# Designing a minibinder against a bacterial universal stress protein

A methionine projects from a helix of our target, a bacterial universal stress protein, and offers a flexible, oily side chain for a partner to enclose. We begin with a 94-residue helical minibinder whose second and third helices meet around it. All structures and outcomes here come from computation, not from measured binding.

Target sequence: MVKPKKILVPTDFSEHSNRAFERALDIAKQNDSEVVLLHVIDQDIQACTVDYCLTEDEVTKMEKRVMENAKNSLHQIQTKFPLSGEVKTSAEVVQGIPYEEILKFQEQNGVDLIVIASRGRSAIAKYFLGSVSSNVLKGAKCETLLVK

Starting binder: GKKRGRTEAELDAEFDRLAKQFRKLYKRLKRLMAESDNSPPHEQEILLIILKLARLNRKLSENAPPYNPEHQRIIEEYAKLIREAYDRAMEEDQ

Modelled complex:
């Protein structure tokens, strides 16, 4: 029986995504799998003109700070869950549309299981399933485990 | 633009739609900036919202018919709000 070898865990740093990470670590411990913790910086912003808003340099400075905050947040999550030290775990940051980058990463990196939270940081309470997880479920070419 | 052939009513409706999106997102930004949370995820959300507001204001500018000075006033007001938020968020000693 083939067991997952590489598990992808998208995170938006919410408690929902932390539960997904914890669940993935449990699975990986049982199956000797690798876990990749992935954060997608949702950025499709072009710089404004100086006359109306921010300069290109100011936008670049904010983008760099966003990247550093993302890396720091991933480190904090790994420290929060000691099981991450008992499992081959890595952390990655990419920029783009969240569901598109998750699916691209899955296809390009040999991911055979996605473990993803049903809702994210900004989930509207009346919707059971967030837009990122919904689109990942629709497009994934491997098994996907939805964690509530 | 000339290619699209949009009516004034269609342009006004799109401007209003984008302005509503701006106001909703700006309201969320104000709430986040009022919180005393200095964590990296909290700061990241603030910075990403400022970038999204800048994009929305750019789109408002691209969708503002030149005949409506109220649209220009709104765009300039929103640019000031973005500038103020940027300055506050990027303060070194805060």
């Amino acid at each position: 029986m083939v067991k997952p070898k590489k598990i992808l865990v998208p995170t938006d740093f919410s408690e929902h995504s932390n539960r997904a990470f914890e669940r993935a670590l449990d699975i990986a411990k049982q199956n000797d799998s690798e876990v990749v913790l992935l954060h997608v910086i949702d950025q499709d912003i072009q710089a404004c003109t100086v006359d109306y808003c921010l300069t290109e340099d100011e936008v670049t400075k904010m983008e760099k700070r966003v990247m550093e905050n993302a890396k720091n947040s991933l480190h904090q999550i790994q420290t929060k869950f000691p099981l991450s030290g008992e499992v081959k775990t890595s952390a990655e940051v990419v920029q783009g549309i969240p569901y598109e980058e998750i699916l691209k990463f899955q296809e390009q990196n040999g991911v055979d299981l996605i473990v993803i939270a049903s809702r994210g940081r900004s989930a509207i309470a009346k919707y059971f399933l967030g837009s990122v997880s919904s689109n990942v479920l629709k497009g994934a070419k491997c098994e996907t485990l939805l964690v509530k | 633009g000339k290619k699209r052939g949009r009516t004034e009513a269609e342009l006004d409706a799109e401007f209003d739609r984008l302005a509503k999106q701006f106001r909703k997102l700006y309201k969320r930004l104000k709430r986040l900036m009022a919180e005393s949370d200095n964590s990296p995820p909290h700061e990241q959300e603030i910075l990403l919202i400022i970038l999204k507001l800048a994009r929305l204001n750019r789109k408002l500018s691209e969708n503002a018919p030149p005949y409506n000075p109220e649209h220009q006033r709104i765009i300039e007001e929103y640019a000031k709000l973005i500038r103020e938020a940027y300055d506050r968020a990027m303060e070194e000693d805060q």

The methionine is target Met62, with Arg65, Val66 and Asn69 further along the same helix. Every mutation is made in the binder, and each variant is built on and compared with the incumbent, the best design so far.

## 1. Position 58

We mutate arginine 58 to phenylalanine. The arginine only grazes target Cys48 and Thr49. There is reason to expect that this makes binding neither stronger nor weaker. The ring settles against Cys48, but binder Glu43 and Ile82 lose some packing, perhaps cancelling the gain. The starting design remains the incumbent.

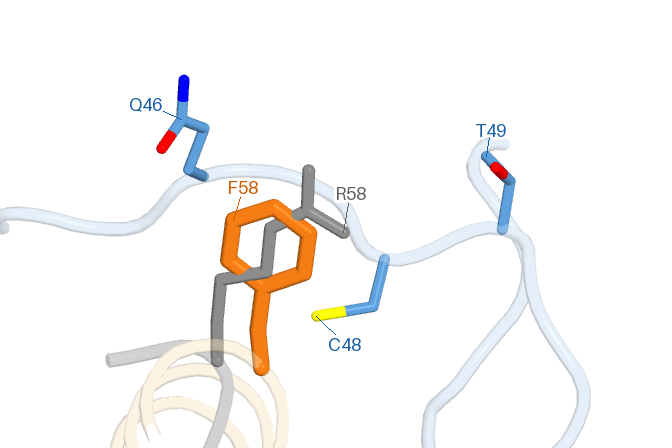
Arginine 58 to phenylalanine near target Cys48 and Thr49, with the old side chain gray, the new one orange and target residues blue. Here and below, any dashes link polar atoms that lie close in one sampled model; the description keeps to bonds found in a majority of the models.

## 2. Positions 44 and 47

Next come glutamine 44 to glutamate and leucine 47 to tyrosine. Gln44 hydrogen-bonds to target His39 and touches Val66, while Leu47 lies against target Met62, Arg65 and Val66. Predicted binding resembles that of the incumbent, which stays. Both replacements preserve these contacts, probably explaining the tolerance, and Tyr47 adds a hydrogen bond to Arg65.

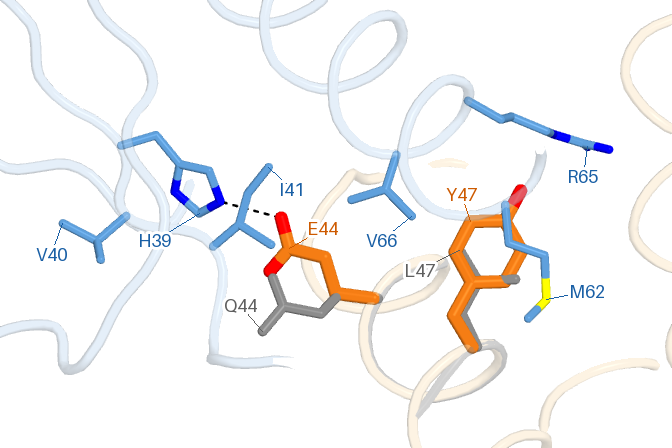
Glutamine 44 to glutamate and leucine 47 to tyrosine, overlaid near target His39, Met62, Arg65 and Val66.

## 3. Positions 4 and 59

This variant changes arginine 4 to lysine and lysine 59 to arginine. Neither original residue has a stable target contact. When these are introduced, the modelled complex is no different in strength. Both swaps conserve charge and stay clear of the target. Neither is kept.

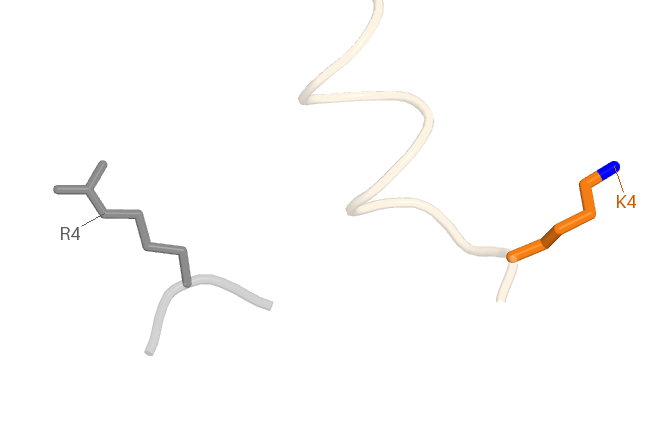
Arginine 4 to lysine, overlaid, with no target residue close enough to draw.

## 4. Positions 47 and 83

We pair leucine 47 to aspartate with arginine 83 to isoleucine. Leu47 covers target Met62, Arg65 and Val66; Arg83 forms a salt bridge with target Glu58 and a hydrogen bond to the Cys53 backbone. Adding these mutations should make binding weaker, so both are dropped. Asp47 gains a salt bridge to Arg65 but puts charge against nonpolar side chains, and Ile83 loses the arginine's polar links. Either could be responsible.

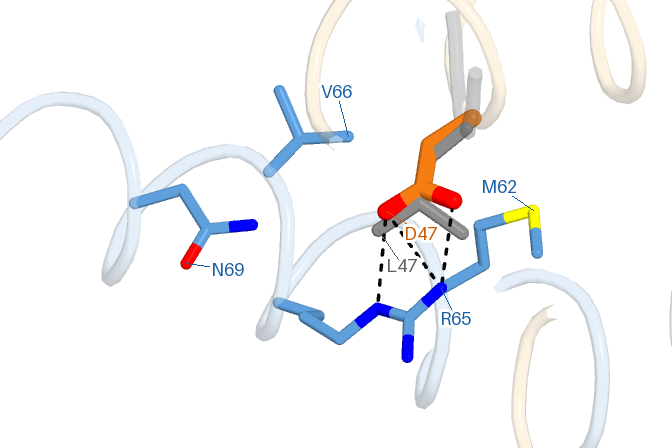
Leucine 47 to aspartate beside target Met62, Arg65 and Val66.

## 5. Positions 52 and 54

Here we change lysine 52 to isoleucine and alanine 54 to leucine. The lysine brushes target Asp42, and the alanine rests on target Cys48. Computed affinity turns out essentially unchanged. The isoleucine reaches target Phe128 and the leucine meets target Leu54, but the binder shifts and its Pro40 and Pro41 lose contacts. It seems to trade one patch for another, and the incumbent stands.

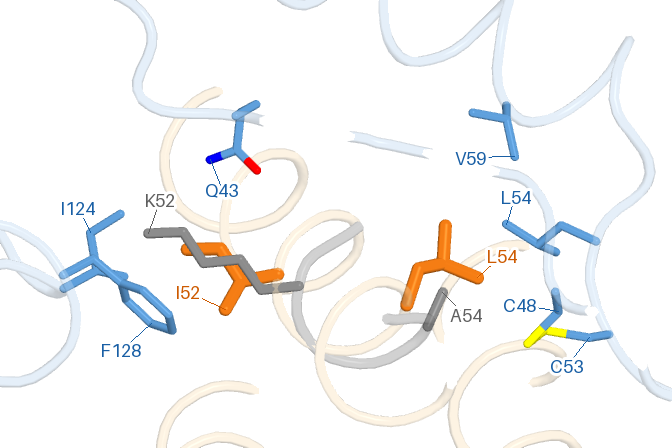
Lysine 52 to isoleucine and alanine 54 to leucine near target Cys48, Leu54 and Phe128.

## 6. Position 48

The mutation is leucine 48 to tyrosine. Leu48 fits against target Ile41 and Val66. With it applied, predicted binding is reduced, and we keep the leucine. Tyr48 hydrogen-bonds to target His39 and touches Ile45 and Val66, but leaves Ile41. A compact aliphatic side chain probably suits this spot better than a long ring.

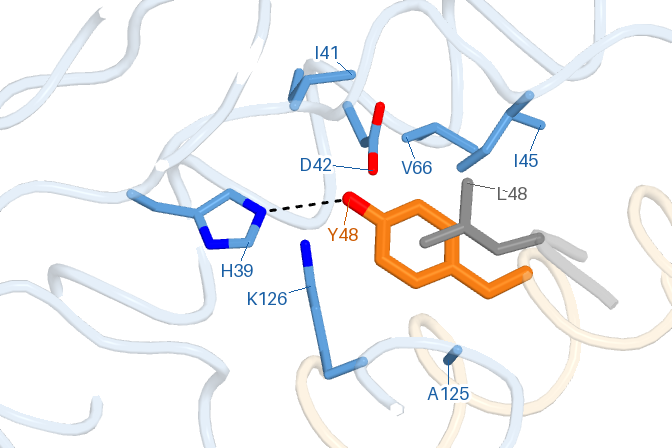
Leucine 48 to tyrosine among target His39, Ile41, Ile45 and Val66.

## 7. Positions 43 and 45

Consider glutamate 43 to leucine with glutamate 45 to asparagine. Glu43 pairs with target Arg65 and hydrogen-bonds to Asn69; Glu45 pairs with target Arg121. There is reason to expect that these mutations make binding weaker. Leu43 scarcely reaches the target, and Asn45 holds no lasting contact. Lost charge pairing is the likely cost, though we cannot apportion it. Both glutamates stay.

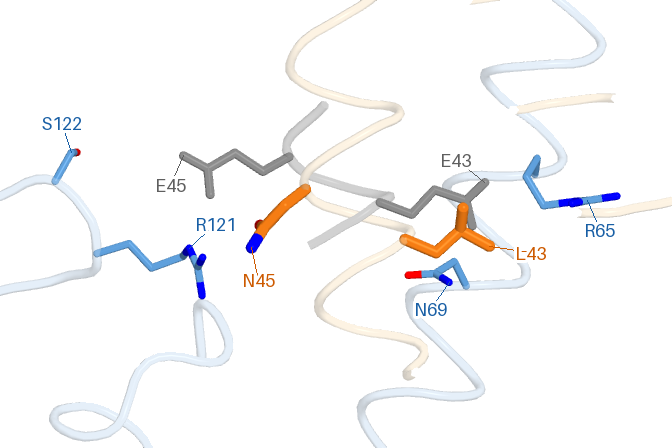
Glutamate 43 to leucine and glutamate 45 to asparagine near target Arg65, Asn69 and Arg121.

## 8. Positions 47 and 89

We try leucine 47 to lysine and alanine 89 to leucine. Leu47 sits on target Met62, Arg65 and Val66, while Ala89 just skims Arg65. Predicted binding trails far behind that of the incumbent, and the variant is discarded. No reliable docked arrangement emerges. Lysine may be repelled by Arg65 and poorly suited to its nonpolar neighbors, or the added bulk at 89 may interfere.

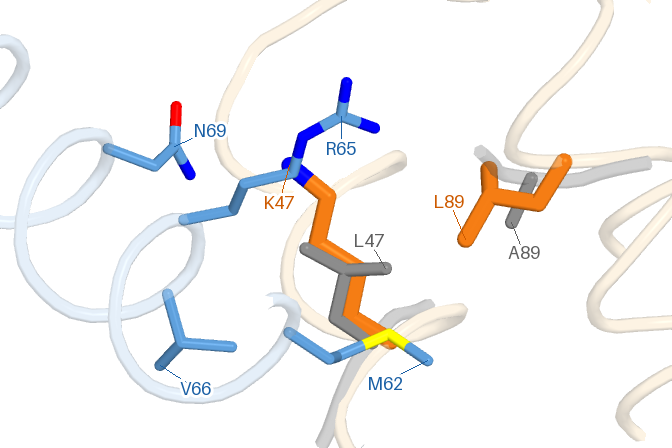
Leucine 47 to lysine and alanine 89 to leucine, with target Met62, Arg65 and Val66.

## 9. Positions 41 and 87

Now we change proline 41 to alanine and aspartate 87 to glutamate. Pro41 touches target Phe13 and Ser73; Asp87 has no consistent partner. When these are introduced, the modelled complex is about as tight, and the incumbent stays. Ala41 still meets Phe13 and hydrogen-bonds to Ser73 through its backbone, so the proline ring seems dispensable. Glu87 remains unengaged.

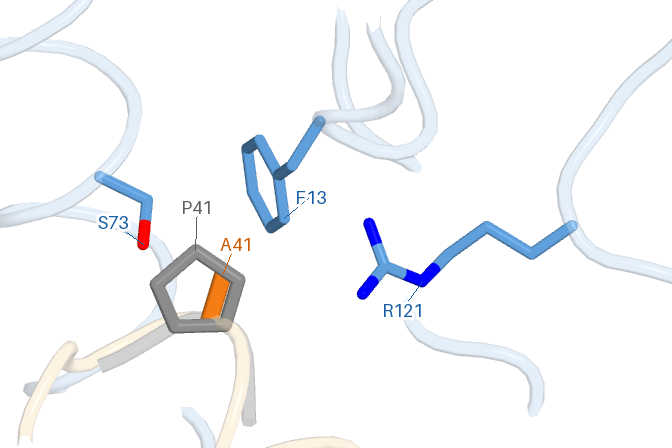
Proline 41 to alanine near target Phe13 and Ser73.

## 10. Positions 40 and 79

This variant combines proline 40 to leucine with alanine 79 to lysine. Pro40 lies along target Asn69, Asn72 and Gln76, and Ala79 hardly reaches target Tyr52 and Cys53. Adding these mutations should make binding tighter, giving a new incumbent. Leu40 retains both asparagine contacts, while Lys79 lies against Tyr52 and Cys53. Lysine's long hydrocarbon stem may fill space that alanine leaves open, although neither mutation is tested alone.

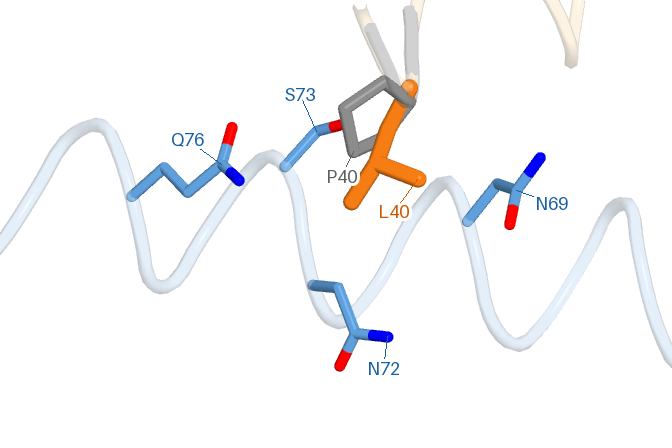
Proline 40 to leucine beside target Asn69, Asn72 and Gln76.

## 11. Position 82

We mutate isoleucine 82 to asparagine. Ile82 nestles against target Cys53 and Leu54. Computed affinity turns out lower, so the isoleucine stays. Asn82 keeps Cys53 but loses Leu54, suggesting that a polar amide is a poor cover for this hydrophobic loop.

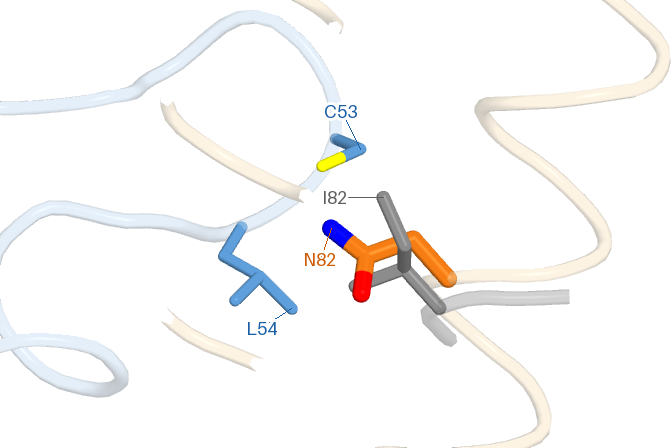
Isoleucine 82 to asparagine beside target Cys53 and Leu54.

## 12. Position 44

Next is glutamine 44 to alanine. In the incumbent, Gln44 touches target Val66 and hydrogen-bonds to His39 and the Ala70 backbone. With this applied, predicted binding is maintained. Alanine only grazes target Val66 and Asn69, so the glutamine's bonds may do little more than replace bonds to water. The mutation is not kept.

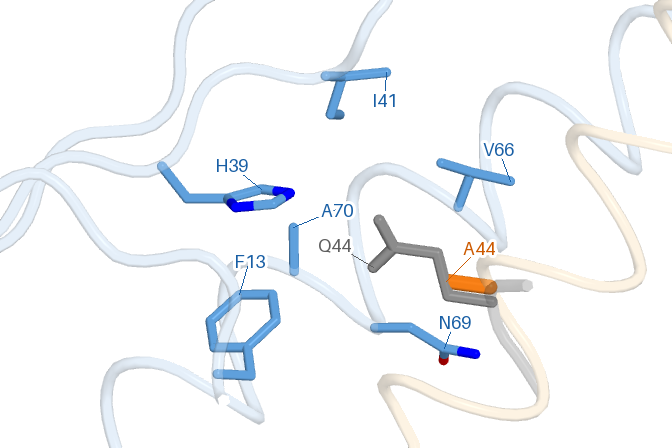
Glutamine 44 to alanine near target His39, Val66, Asn69 and Ala70.

## 13. Positions 58 and 93

We pair arginine 58 to valine with aspartate 93 to tyrosine. Arg58 now touches target Tyr52 and hydrogen-bonds to the Ala47 backbone; Asp93 forms a salt bridge with target Arg65. There is reason to expect that binding becomes neither stronger nor weaker. Val58 meets target Val50 and Tyr52, and Tyr93 makes a backbone hydrogen bond to Arg65. These peripheral contacts appear exchangeable, and the incumbent holds.

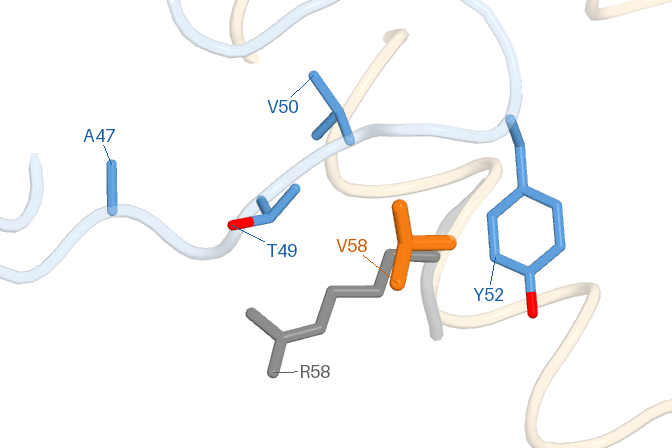
Arginine 58 to valine near target Ala47, Val50 and Tyr52.

## 14. Positions 40 and 44

Here leucine 40 to proline accompanies glutamine 44 to isoleucine. Leu40 touches target Asn69 and Asn72, and Gln44 contacts target His39, Val66 and Ala70. Predicted binding resembles that of the incumbent, which stays. Pro40 rests on target Asn69 and Gln76, and Ile44 on Asn69 and Ala70. This hints that Lys79 matters more than Leu40 in variant 10, although Ile44 could be masking a loss.

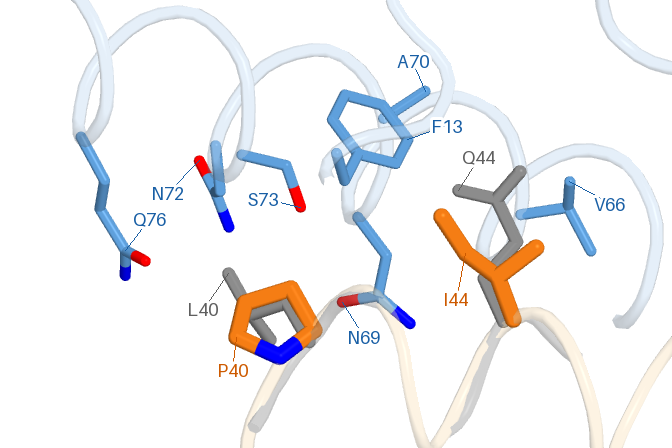
Leucine 40 to proline and glutamine 44 to isoleucine near target Asn69, Ala70 and Gln76.

## 15. Positions 58 and 62

We change arginine 58 to glycine and glutamate 62 to proline. Arg58 contacts target Ala47 and Tyr52, while Glu62, in a binder loop, brushes Tyr52. When these are introduced, the modelled complex is tighter, and this becomes the incumbent. Neither new residue keeps a stable target contact, so contacts do not explain the gain. Glycine and proline both alter backbone preferences and might reshape the connection between the helices.

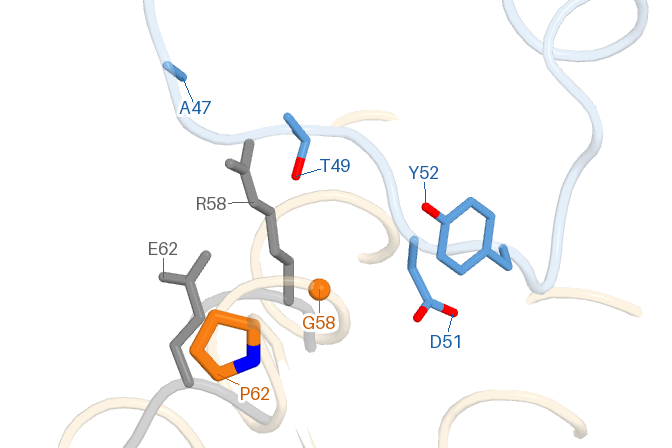
Arginine 58 to glycine and glutamate 62 to proline near target Ala47 and Tyr52.

## 16. Positions 47 and 58

Consider leucine 47 to phenylalanine with glycine 58 to tyrosine. Leu47 covers target Met62, Arg65 and Val66; Gly58 has no regular partner. Adding these mutations should make binding much weaker, and neither is kept. Phe47 retains the leucine's partners and Tyr58 meets target Cys48, while binder Leu40 and Gln44 lose contacts. Earlier variants tolerate a ring at each position, so the size of the drop is not readily explained.

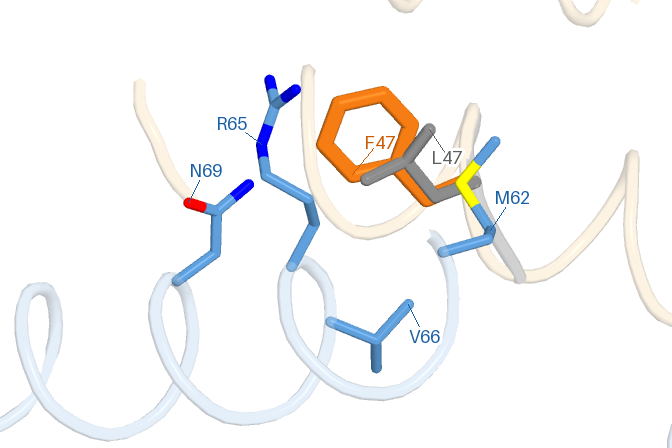
Leucine 47 to phenylalanine against target Met62, Arg65 and Val66.

## 17. Positions 43 and 48

This variant has glutamate 43 to arginine and leucine 48 to phenylalanine. Glu43 engages target Arg65 and Asn69, and Leu48 meets target Ile41 and Val66. Computed affinity turns out far lower, with no dependable placement of the binder. Arg43 would face a like charge, and a ring at 48 recalls variant 6, so both may contribute. The incumbent stays.

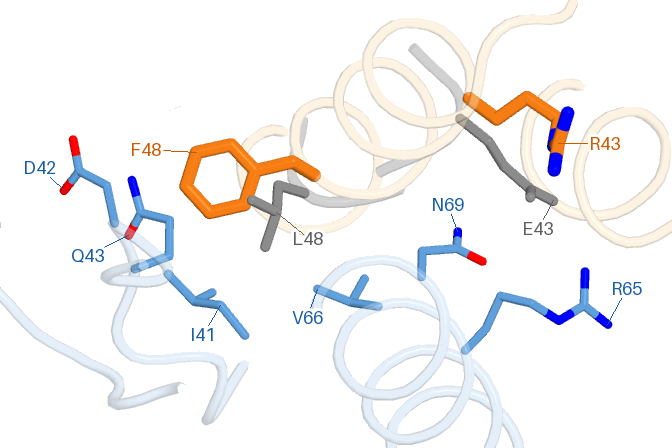
Glutamate 43 to arginine and leucine 48 to phenylalanine, with target Ile41, Arg65, Val66 and Asn69.

## 18. Position 44

We mutate glutamine 44 to serine. Gln44 touches target Val66 and hydrogen-bonds to His39 and the Ala70 backbone. With this applied, predicted binding is enhanced, and the serine is kept. Ser44 stays against Val66 and hydrogen-bonds to target Asn69, while binder Glu43 gains packing against target Arg65. Alanine and isoleucine bring no gain here, so the benefit plausibly comes from being both small and polar.

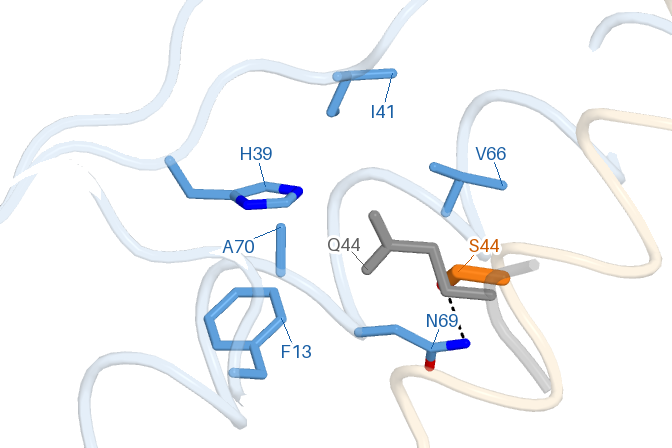
Glutamine 44 to serine near target His39, Val66, Asn69 and Ala70.

## What the target wants

The best design is variant 18, which carries Leu40, Ser44, Gly58, Pro62 and Lys79. Its interface is modelled confidently, and its predicted binding far exceeds that of the starting design.

Final binder: GKKRGRTEAELDAEFDRLAKQFRKLYKRLKRLMAESDNSLPHESEILLIILKLARLNGKLSPNAPPYNPEHQRIIEEYKKLIREAYDRAMEEDQ

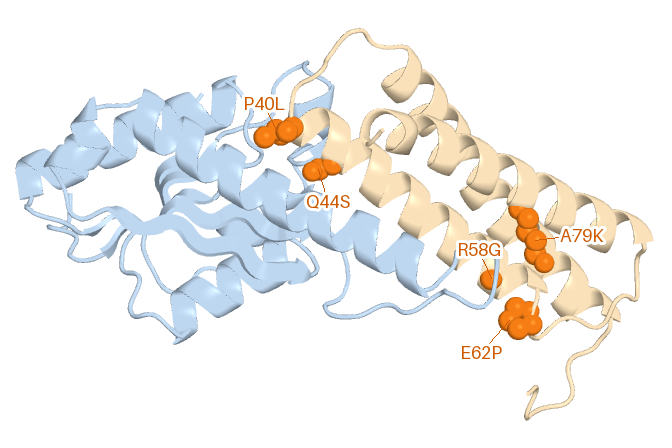
The final complex, with the target pale blue, the binder pale orange and side chains that differ from the start as orange spheres.

The predictions favor a hydrophobic center. Binder Leu47, Ile50, Leu51, Tyr86 and Met90 surround target Met62, though only Leu47 is probed by mutation. The clearest preferences are for aliphatic side chains at binder 48, against target Ile41 and Val66, and at binder 82, against target Cys53 and Leu54.

Around that center, they favor complementary polar groups: binder Glu43 facing target Arg65, binder Arg83 facing target Glu58, and a small hydroxyl at 44 for target Asn69. Lys79 with Leu40, and Gly58 with Pro62, are supported as pairs.

The predictions argue against a bulky ring at 48 and a polar amide at 82. On the evidence of paired mutations, they also discourage charge at 47 and loss of the charges at 43 and 83.